Mutating an antibody interface against a streptococcal relaxase

The binder covers a helical surface on a truncated MobA family endonuclease relaxase from Streptococcus. Two stretches of the target form this surface, mixing charged and polar side chains with aliphatic and aromatic ones. The binder is an antibody Fv, with its heavy and light chains each numbered sequentially.

Target: MIELSNTNKQYQEIKDELVLEIAEIDMKLEETQEKIATLNKMVEVLINLKSEDHETRKLAKYDFAQMNMTESITLDRLNTDILKLQQELGNEINEYEEIARRQDSFVKIINTNKFTVLKFHENALLE

Starting design: VH: QVQLQESGPGLVKPSETLSLTCTVSGYIMFPYDAWNWIRQPFGKGLEWMGYIYGSGDTNFNPSLKNRVTISRDTSKNQFSLKLSSVTAADTAVYYCARLSPSGTFIYWGQGTTVTVSS VL: DIQMTQSPSSLSASVGDRVTITCRASQDIFNSVNWYQQKPGKAPKLLIYYASYLASGVPSRFSGSGSGTDYTFTISSLQPEDIATYFCQQSESLPITFGGGTKLEIK

Predicted structure:
Amino acid sequence: MIELSNTNKQYQEIKDELVLEIAEIDMKLEETQEKIATLNKMVEVLINLKSEDHETRKLAKYDFAQMNMTESITLDRLNTDILKLQQELGNEINEYEEIARRQDSFVKIINTNKFTVLKFHENALLE
Amino acid sequence: QVQLQESGPGLVKPSETLSLTCTVSGYIMFPYDAWNWIRQPFGKGLEWMGYIYGSGDTNFNPSLKNRVTISRDTSKNQFSLKLSSVTAADTAVYYCARLSPSGTFIYWGQGTTVTVSS
Amino acid sequence: DIQMTQSPSSLSASVGDRVTITCRASQDIFNSVNWYQQKPGKAPKLLIYYASYLASGVPSRFSGSGSGTDYTFTISSLQPEDIATYFCQQSESLPITFGGGTKLEIK
């Protein structure tokens, strides 16, 4: 009884660490991607406001108002911000893949010994 | 924006193969993400059918008895479902969805209704 | 397979009420439970992940708690827009399974 309870507690602690670490970076990725998508939409709106097609301009004017855009928003500023966010996304992708790779190794060990507590994950994973 | 969109025939005859495709836009199919098919018969709950990892590995619900195949085309950012030997019991709304490594379904398609009828 | 027994199957409550929905797993799921809201004709939307964490953009009136096999989802003050069906889902082991759902209506 005490042995099983301690094994479950150790499993829970390892699982909490793994799940919350990947969940945090996953949420950062989601937020960065949404910011980029919003800025790309703003770029599209600014371009379409100058379209020769009347229907394209009409939709662009509607979107401009719906997104609360102002005169201070320029293509140069948007493109600069998009570039910075793309660099941030690249760093977050690298972090995500590193975390996911470590967790895949932990999952394989846990599945092999479901109730066995993992010791010092880095040393156990280098093999 | 991240979007998942199901496409495919809405009507399938009994004994034939149901085939659906999910197109993923605005998101990278990472190797450790799982791309899922989930269905919901009318008036019933959700049933997980299976997934394919971005790496290509698959897992299927044993309740579907090897009728399920899931494949991917990473060059098109798509993954597909085939369900063989369908019956009226396979009539449902079919969703595609992303399962994160944390075990959550954040991104869902809007769903497509497939009716199995003669 | 891990069975998720969700209760109640339907619930009627007034605006401002505290609403509680439960899921019981057939075995320990170590907080690997998520809660979703589904409105008619729409895909489910994630509200709570890993038993108790609020998903991005979700109002704070939604919360989750529990451990082991017993998990609870709470709406602290019911709003008219909360009319929906709510599902729990476990991701501890394959096959992934969902609770049967709770249809929530406003009196």

The light chain lies along target N8 to M27, while the heavy chain reaches from target I22 and D26 across to the helix bearing Y96. All structures are models, and the effects on binding are predicted by scoring them rather than measured. Each step mutates the reference, the best design so far, and is compared with it.

Step 1 combines light F30L and light Y50F, and is predicted to destabilize the complex greatly. In the reference, light F30 rests against target N8, Y11 and Q12, while light Y50 hydrogen-bonds to target Q12 and D16. The mutations remove a ring and a hydroxyl, respectively. The variant has no reliable binding geometry, and either loss could be responsible.

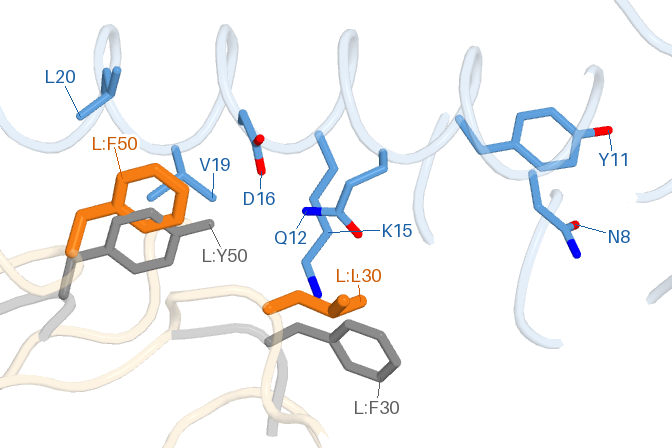
Light F30L and Y50F near target N8, Y11, Q12, K15 and D16, with old side chains gray, new ones orange and target residues blue. Throughout, dashed lines are the polar contacts of just the one model drawn; the text counts only contacts that most of the models share.

In step 2, heavy F30L with heavy P101L is superior by the score. The binder shifts, and heavy L30 keeps target I93 and Y96 while exchanging E97 for L29. Heavy L101 retains proline's contacts with target I22 and Y96, adds A100 and makes a backbone hydrogen bond to Q103. Leucine may fill this largely nonpolar patch better, though neither mutation is tested alone. Both enter the reference.

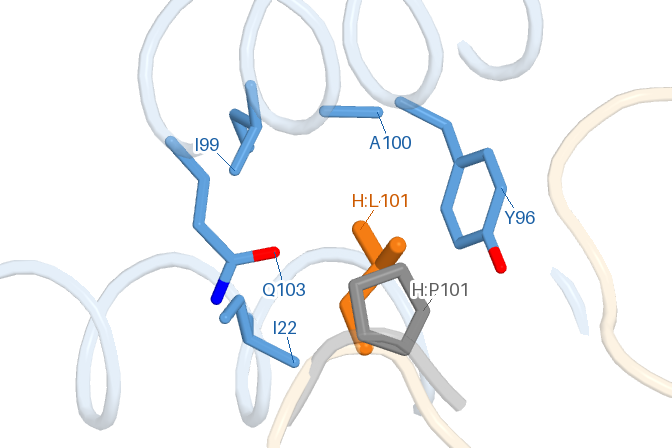
Heavy P101L among target I22, Y96, I99, A100 and Q103.

Step 3 pairs heavy D33F with light Y50F and is far inferior by the score. Phenylalanine cannot reproduce the side-chain hydrogen bonds from heavy D33 to target Y96, or from light Y50 to target Q12 and D16. Again no dependable pose emerges. The mutation shared with step 1 casts suspicion on the missing hydroxyl without isolating it.

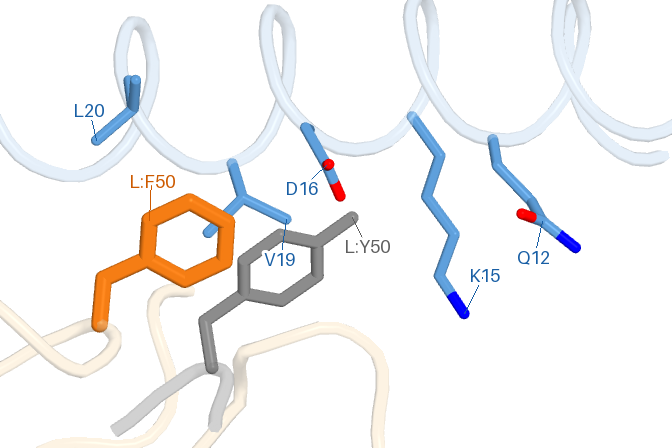
Light Y50F beside target Q12, K15, D16 and V19.

Heavy S102F and light Y50W, in step 4, are predicted to destabilize the complex. Heavy F102 extends serine's contact with target I22 to V19 and A23. Light W50 still hydrogen-bonds to target D16 but no longer to Q12, and light S32 loses its bond to target K15. The added nonpolar contact apparently fails to repay the disturbed polar network.

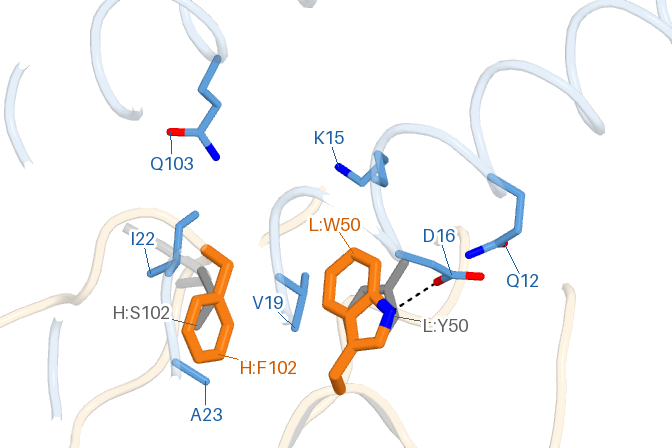
Light Y50W and heavy S102F near target Q12, K15, D16, V19, I22 and A23.

Step 5 introduces heavy P31N and light F30Y, leaving the score about level. Heavy position 31 only grazes target E97 with either residue. Light Y30 lies against target N8, Y11 and K15 much as phenylalanine does, which suggests room for a hydroxyl on this ring. The reference is unchanged.

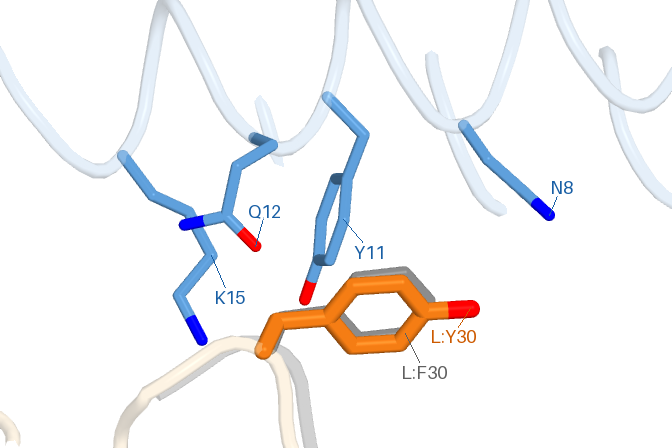
Light F30Y with target N8, Y11, Q12 and K15.

Step 6, light F30L with light Y49D, is markedly inferior by the score. Light L30 keeps target Q12 and K15 but lets go of N8 and Y11, and light E92 also loses target Y11. Light D49 gives up tyrosine's faint contact with target V19 and A23. Leucine may cover too little surface, although a charge near nonpolar residues could also contribute.

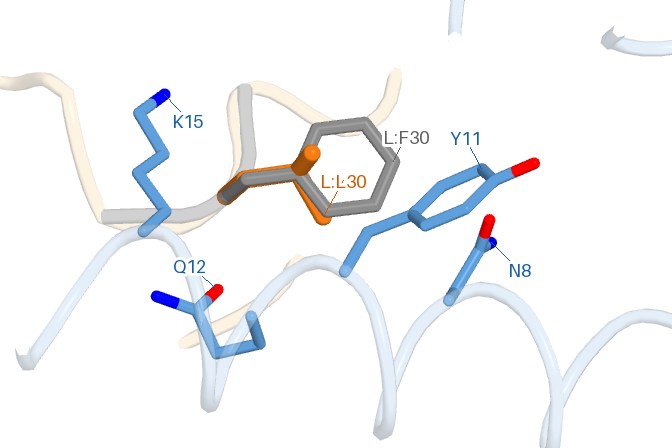
Light F30L next to target N8, Y11, Q12 and K15.

In step 7, light Y50M alone is predicted to destabilize the complex severely. The model finds no convincing placement for the binder. Methionine has neither the ring that lies over target K15 and V19 nor the hydroxyl available to Q12 and D16, so a flexible hydrophobic chain seems a poor substitute.

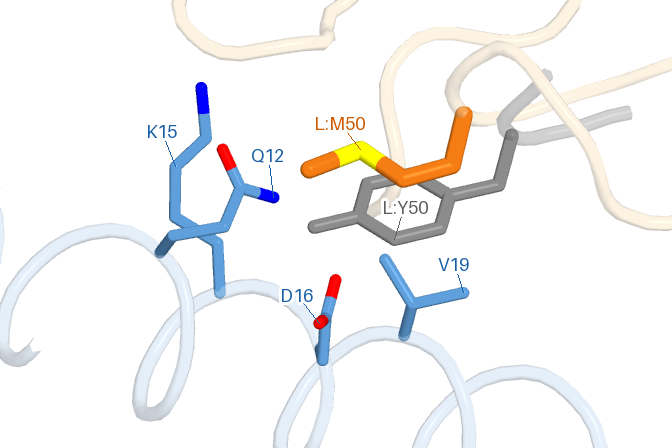
Light Y50M near target Q12, K15, D16 and V19.

Heavy Y107D, in step 8, makes little difference to the score. A hydrogen bond to target E30 gives way to two negative charges in close proximity. However, heavy R98 gains a salt bridge to that glutamate, perhaps offsetting the repulsion. The reference keeps tyrosine.

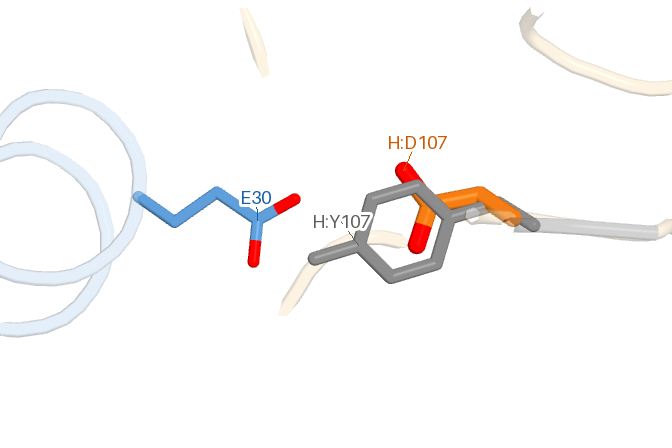
Heavy Y107D facing target E30.

Step 9 makes the mutation heavy Y32A, which is predicted to stabilize the complex. The tyrosine lies against target Y96, E97 and A100, whereas alanine makes a backbone hydrogen bond to E97. Heavy D33 now packs against target Y96, and heavy R98 hydrogen-bonds to it. Removing bulk probably lets neighboring residues settle against the helix. Heavy A32 joins the reference.

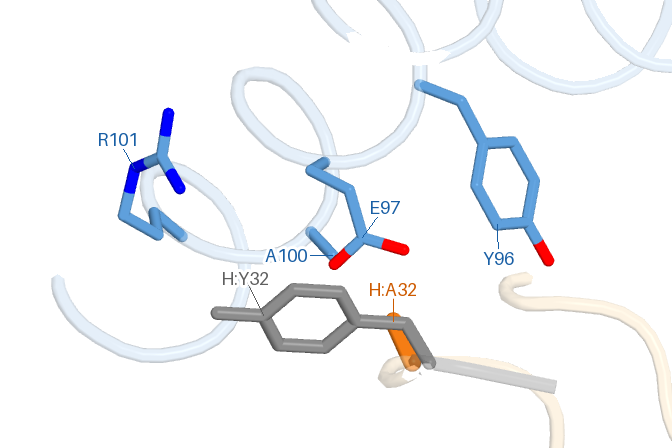
Heavy Y32A alongside target Y96, E97, A100 and R101.

In step 10, heavy L30F with heavy D33S is superior by the score. The restored phenylalanine touches target L29 as well as I93 and Y96, while heavy S33 gives up aspartate's contacts with target Y96. Heavy A32 now meets that tyrosine, and heavy L101 adds a backbone hydrogen bond to it and contact with target I99. Closer nonpolar packing may explain the gain, but the credit cannot be divided. Both mutations are carried forward.

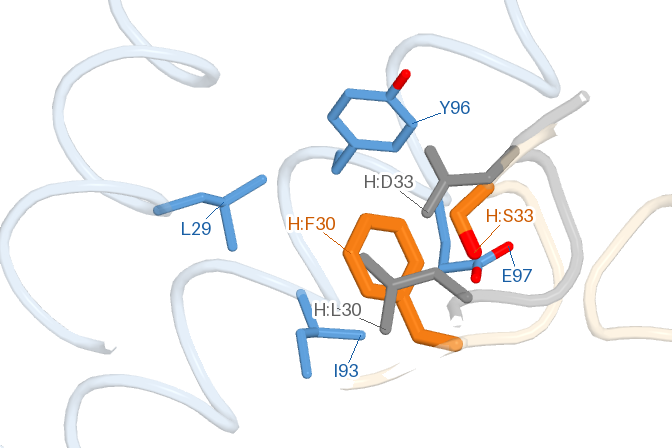
Heavy L30F and D33S near target L29, I93, Y96 and E97.

Step 11 combines heavy G26D and heavy F30W, with no clear change in predicted stability. Heavy D26 reaches target A37, where glycine only brushes Q33. Heavy W30 covers the same target L29, I93 and Y96 as phenylalanine, so the larger ring seems tolerated without evident benefit. Neither is retained.

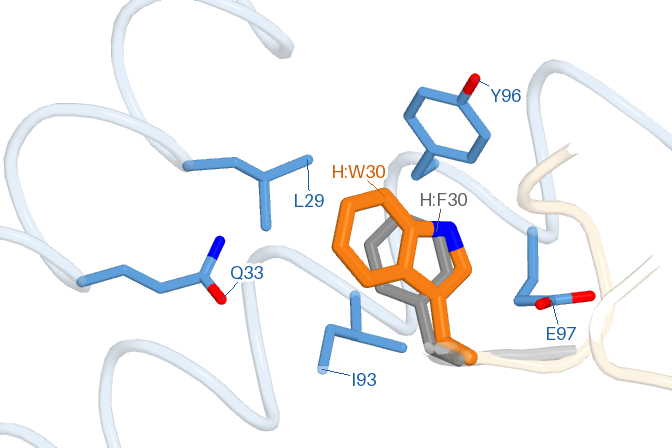
Heavy F30W against target L29, I93 and Y96.

Heavy L101W and light F30W, in step 12, prove inferior by the score. Light W30 preserves phenylalanine's contacts, but heavy W101 loses target I99 and the backbone bond to Q103. The binder moves, and light E92 no longer packs against target Y11. Tryptophan may be too bulky at heavy 101, though the light mutation could share the cost.

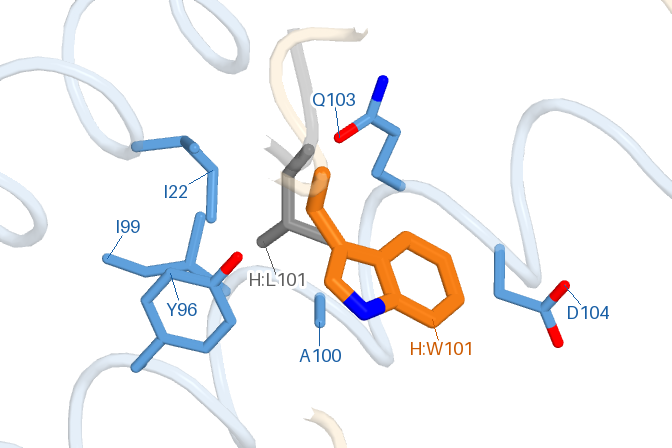
Heavy L101W among target I22, Y96, I99, A100 and Q103.

Step 13 tests light S32R, which is predicted to destabilize the complex strongly. Serine hydrogen-bonds to target K15, whereas arginine brings a positive charge up against that lysine. Light F30 also loses target N8, Y11 and K15. Repulsion and crowding together probably pry the loop away.

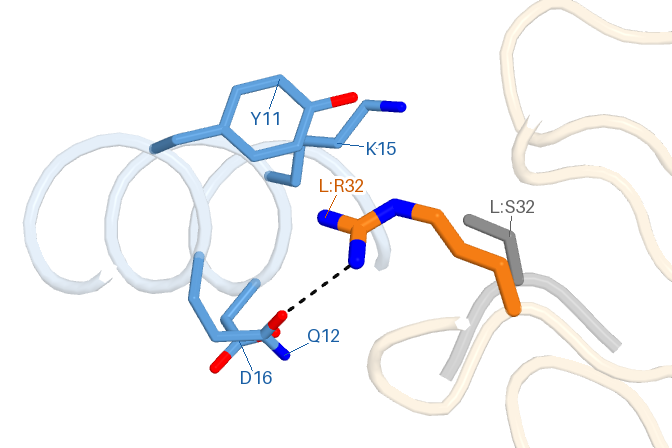
Light S32R near target Y11, Q12, K15 and D16.

With heavy T104S and heavy I106K in step 14, the score is essentially unchanged. Neither residue at heavy 104 engages the target consistently. Heavy K106 replaces a marginal contact with target D26 by a salt bridge to E30, but exposed ion pairs compete with water and often yield little. The reference stands.

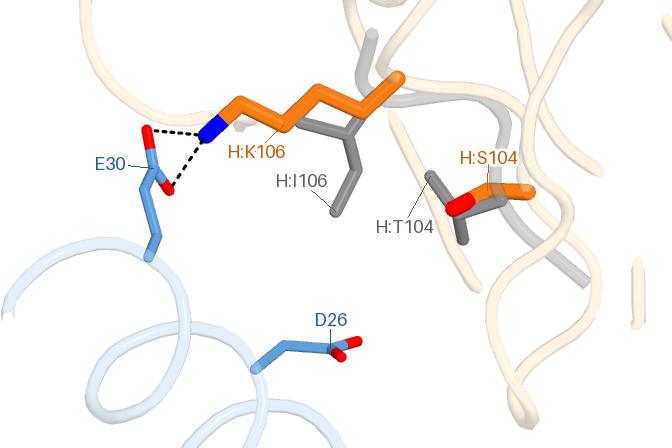
Heavy T104S and I106K with target D26 and E30.

Step 15, heavy I28V, is about neutral by the score. Both residues hydrogen-bond to target Q33 through the backbone, an interaction that shortening the side chain need not disturb. Isoleucine stays.

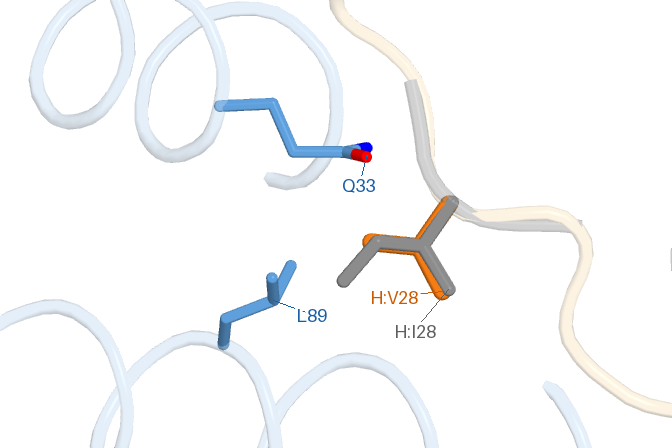
Heavy I28V beside target Q33 and L89.

In step 16, light F30L with light S32R is far inferior by the score. Light L30 has no persistent contact with the target, and light R32 again confronts target K15. Light Y50 loses its packing against that lysine, and light E92 its hydrogen bond to target Y11. Arginine alone carries a large penalty in step 13, so leucine's share is uncertain.

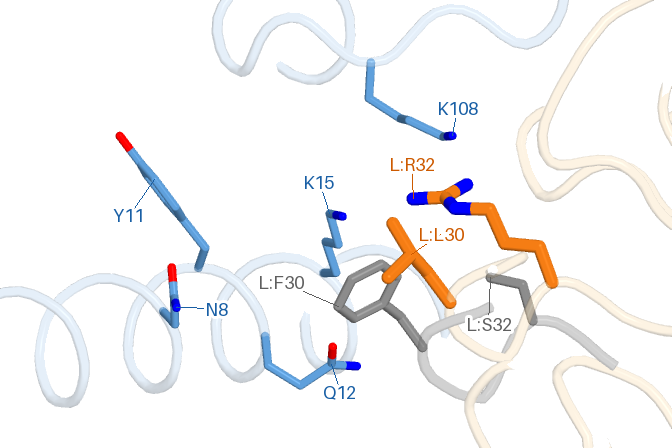
Light F30L and S32R near target N8, Y11, Q12 and K15.

Step 17 introduces light Y50L, and the predicted destabilization is large. Leucine touches target D16 and V19 but makes none of tyrosine's hydrogen bonds. The binder shifts, drawing light F30 off target Q12 and K15. As with methionine, hydrophobic contact alone appears insufficient here.

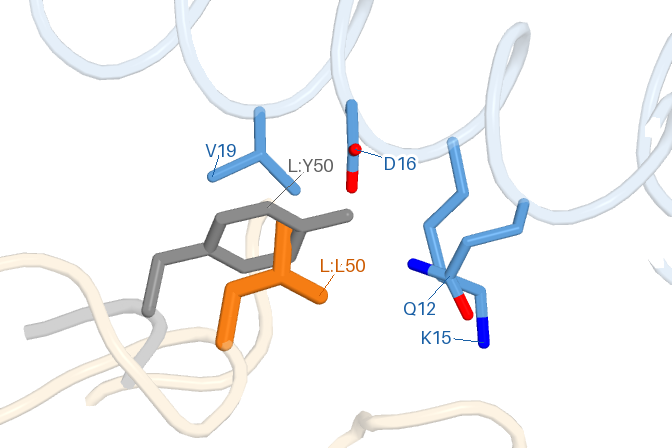
Light Y50L with target Q12, K15, D16 and V19.

The best design is the reference established in step 10. It carries heavy Y32A, D33S and P101L, with heavy F30 restored and the light chain unchanged. It is far superior to the start by the score, and its interface is modelled with confidence.

Final design: VH: QVQLQESGPGLVKPSETLSLTCTVSGYIMFPASAWNWIRQPFGKGLEWMGYIYGSGDTNFNPSLKNRVTISRDTSKNQFSLKLSSVTAADTAVYYCARLSLSGTFIYWGQGTTVTVSS VL: DIQMTQSPSSLSASVGDRVTITCRASQDIFNSVNWYQQKPGKAPKLLIYYASYLASGVPSRFSGSGSGTDYTFTISSLQPEDIATYFCQQSESLPITFGGGTKLEIK

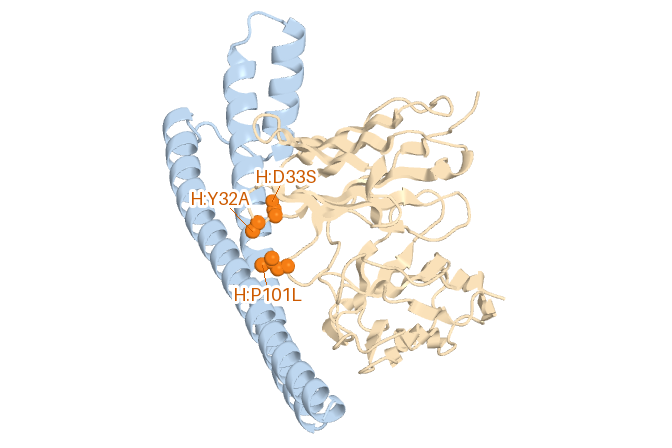
The whole final complex, with the target pale blue, the binder pale orange and side chains that differ from the start as orange spheres.

Around target N8 to V19, the predictions favor aromatic packing joined to well-placed polar groups. Light 50 is best as tyrosine, bonding to target Q12 and D16, since every variant that replaces it fares worse. Light 30 suits phenylalanine or tyrosine, while leucine appears only in strongly disfavored pairs. Target K15 is served by a small polar residue at light 32 and the acidic light E92, and arginine at light 32 should be avoided.

Around target Y96, the predictions favor nonpolar contact without crowding: an aromatic ring at heavy 30, alanine at heavy 32 and leucine at heavy 101, with a small serine accommodated at heavy 33. Heavy R98 links this region to target D26 through a salt bridge. Variants with added bulk at heavy 33, 101 or 102 are disfavored, although each also carries a light-chain mutation, and altering the charges near target E30 brings no clear predicted gain.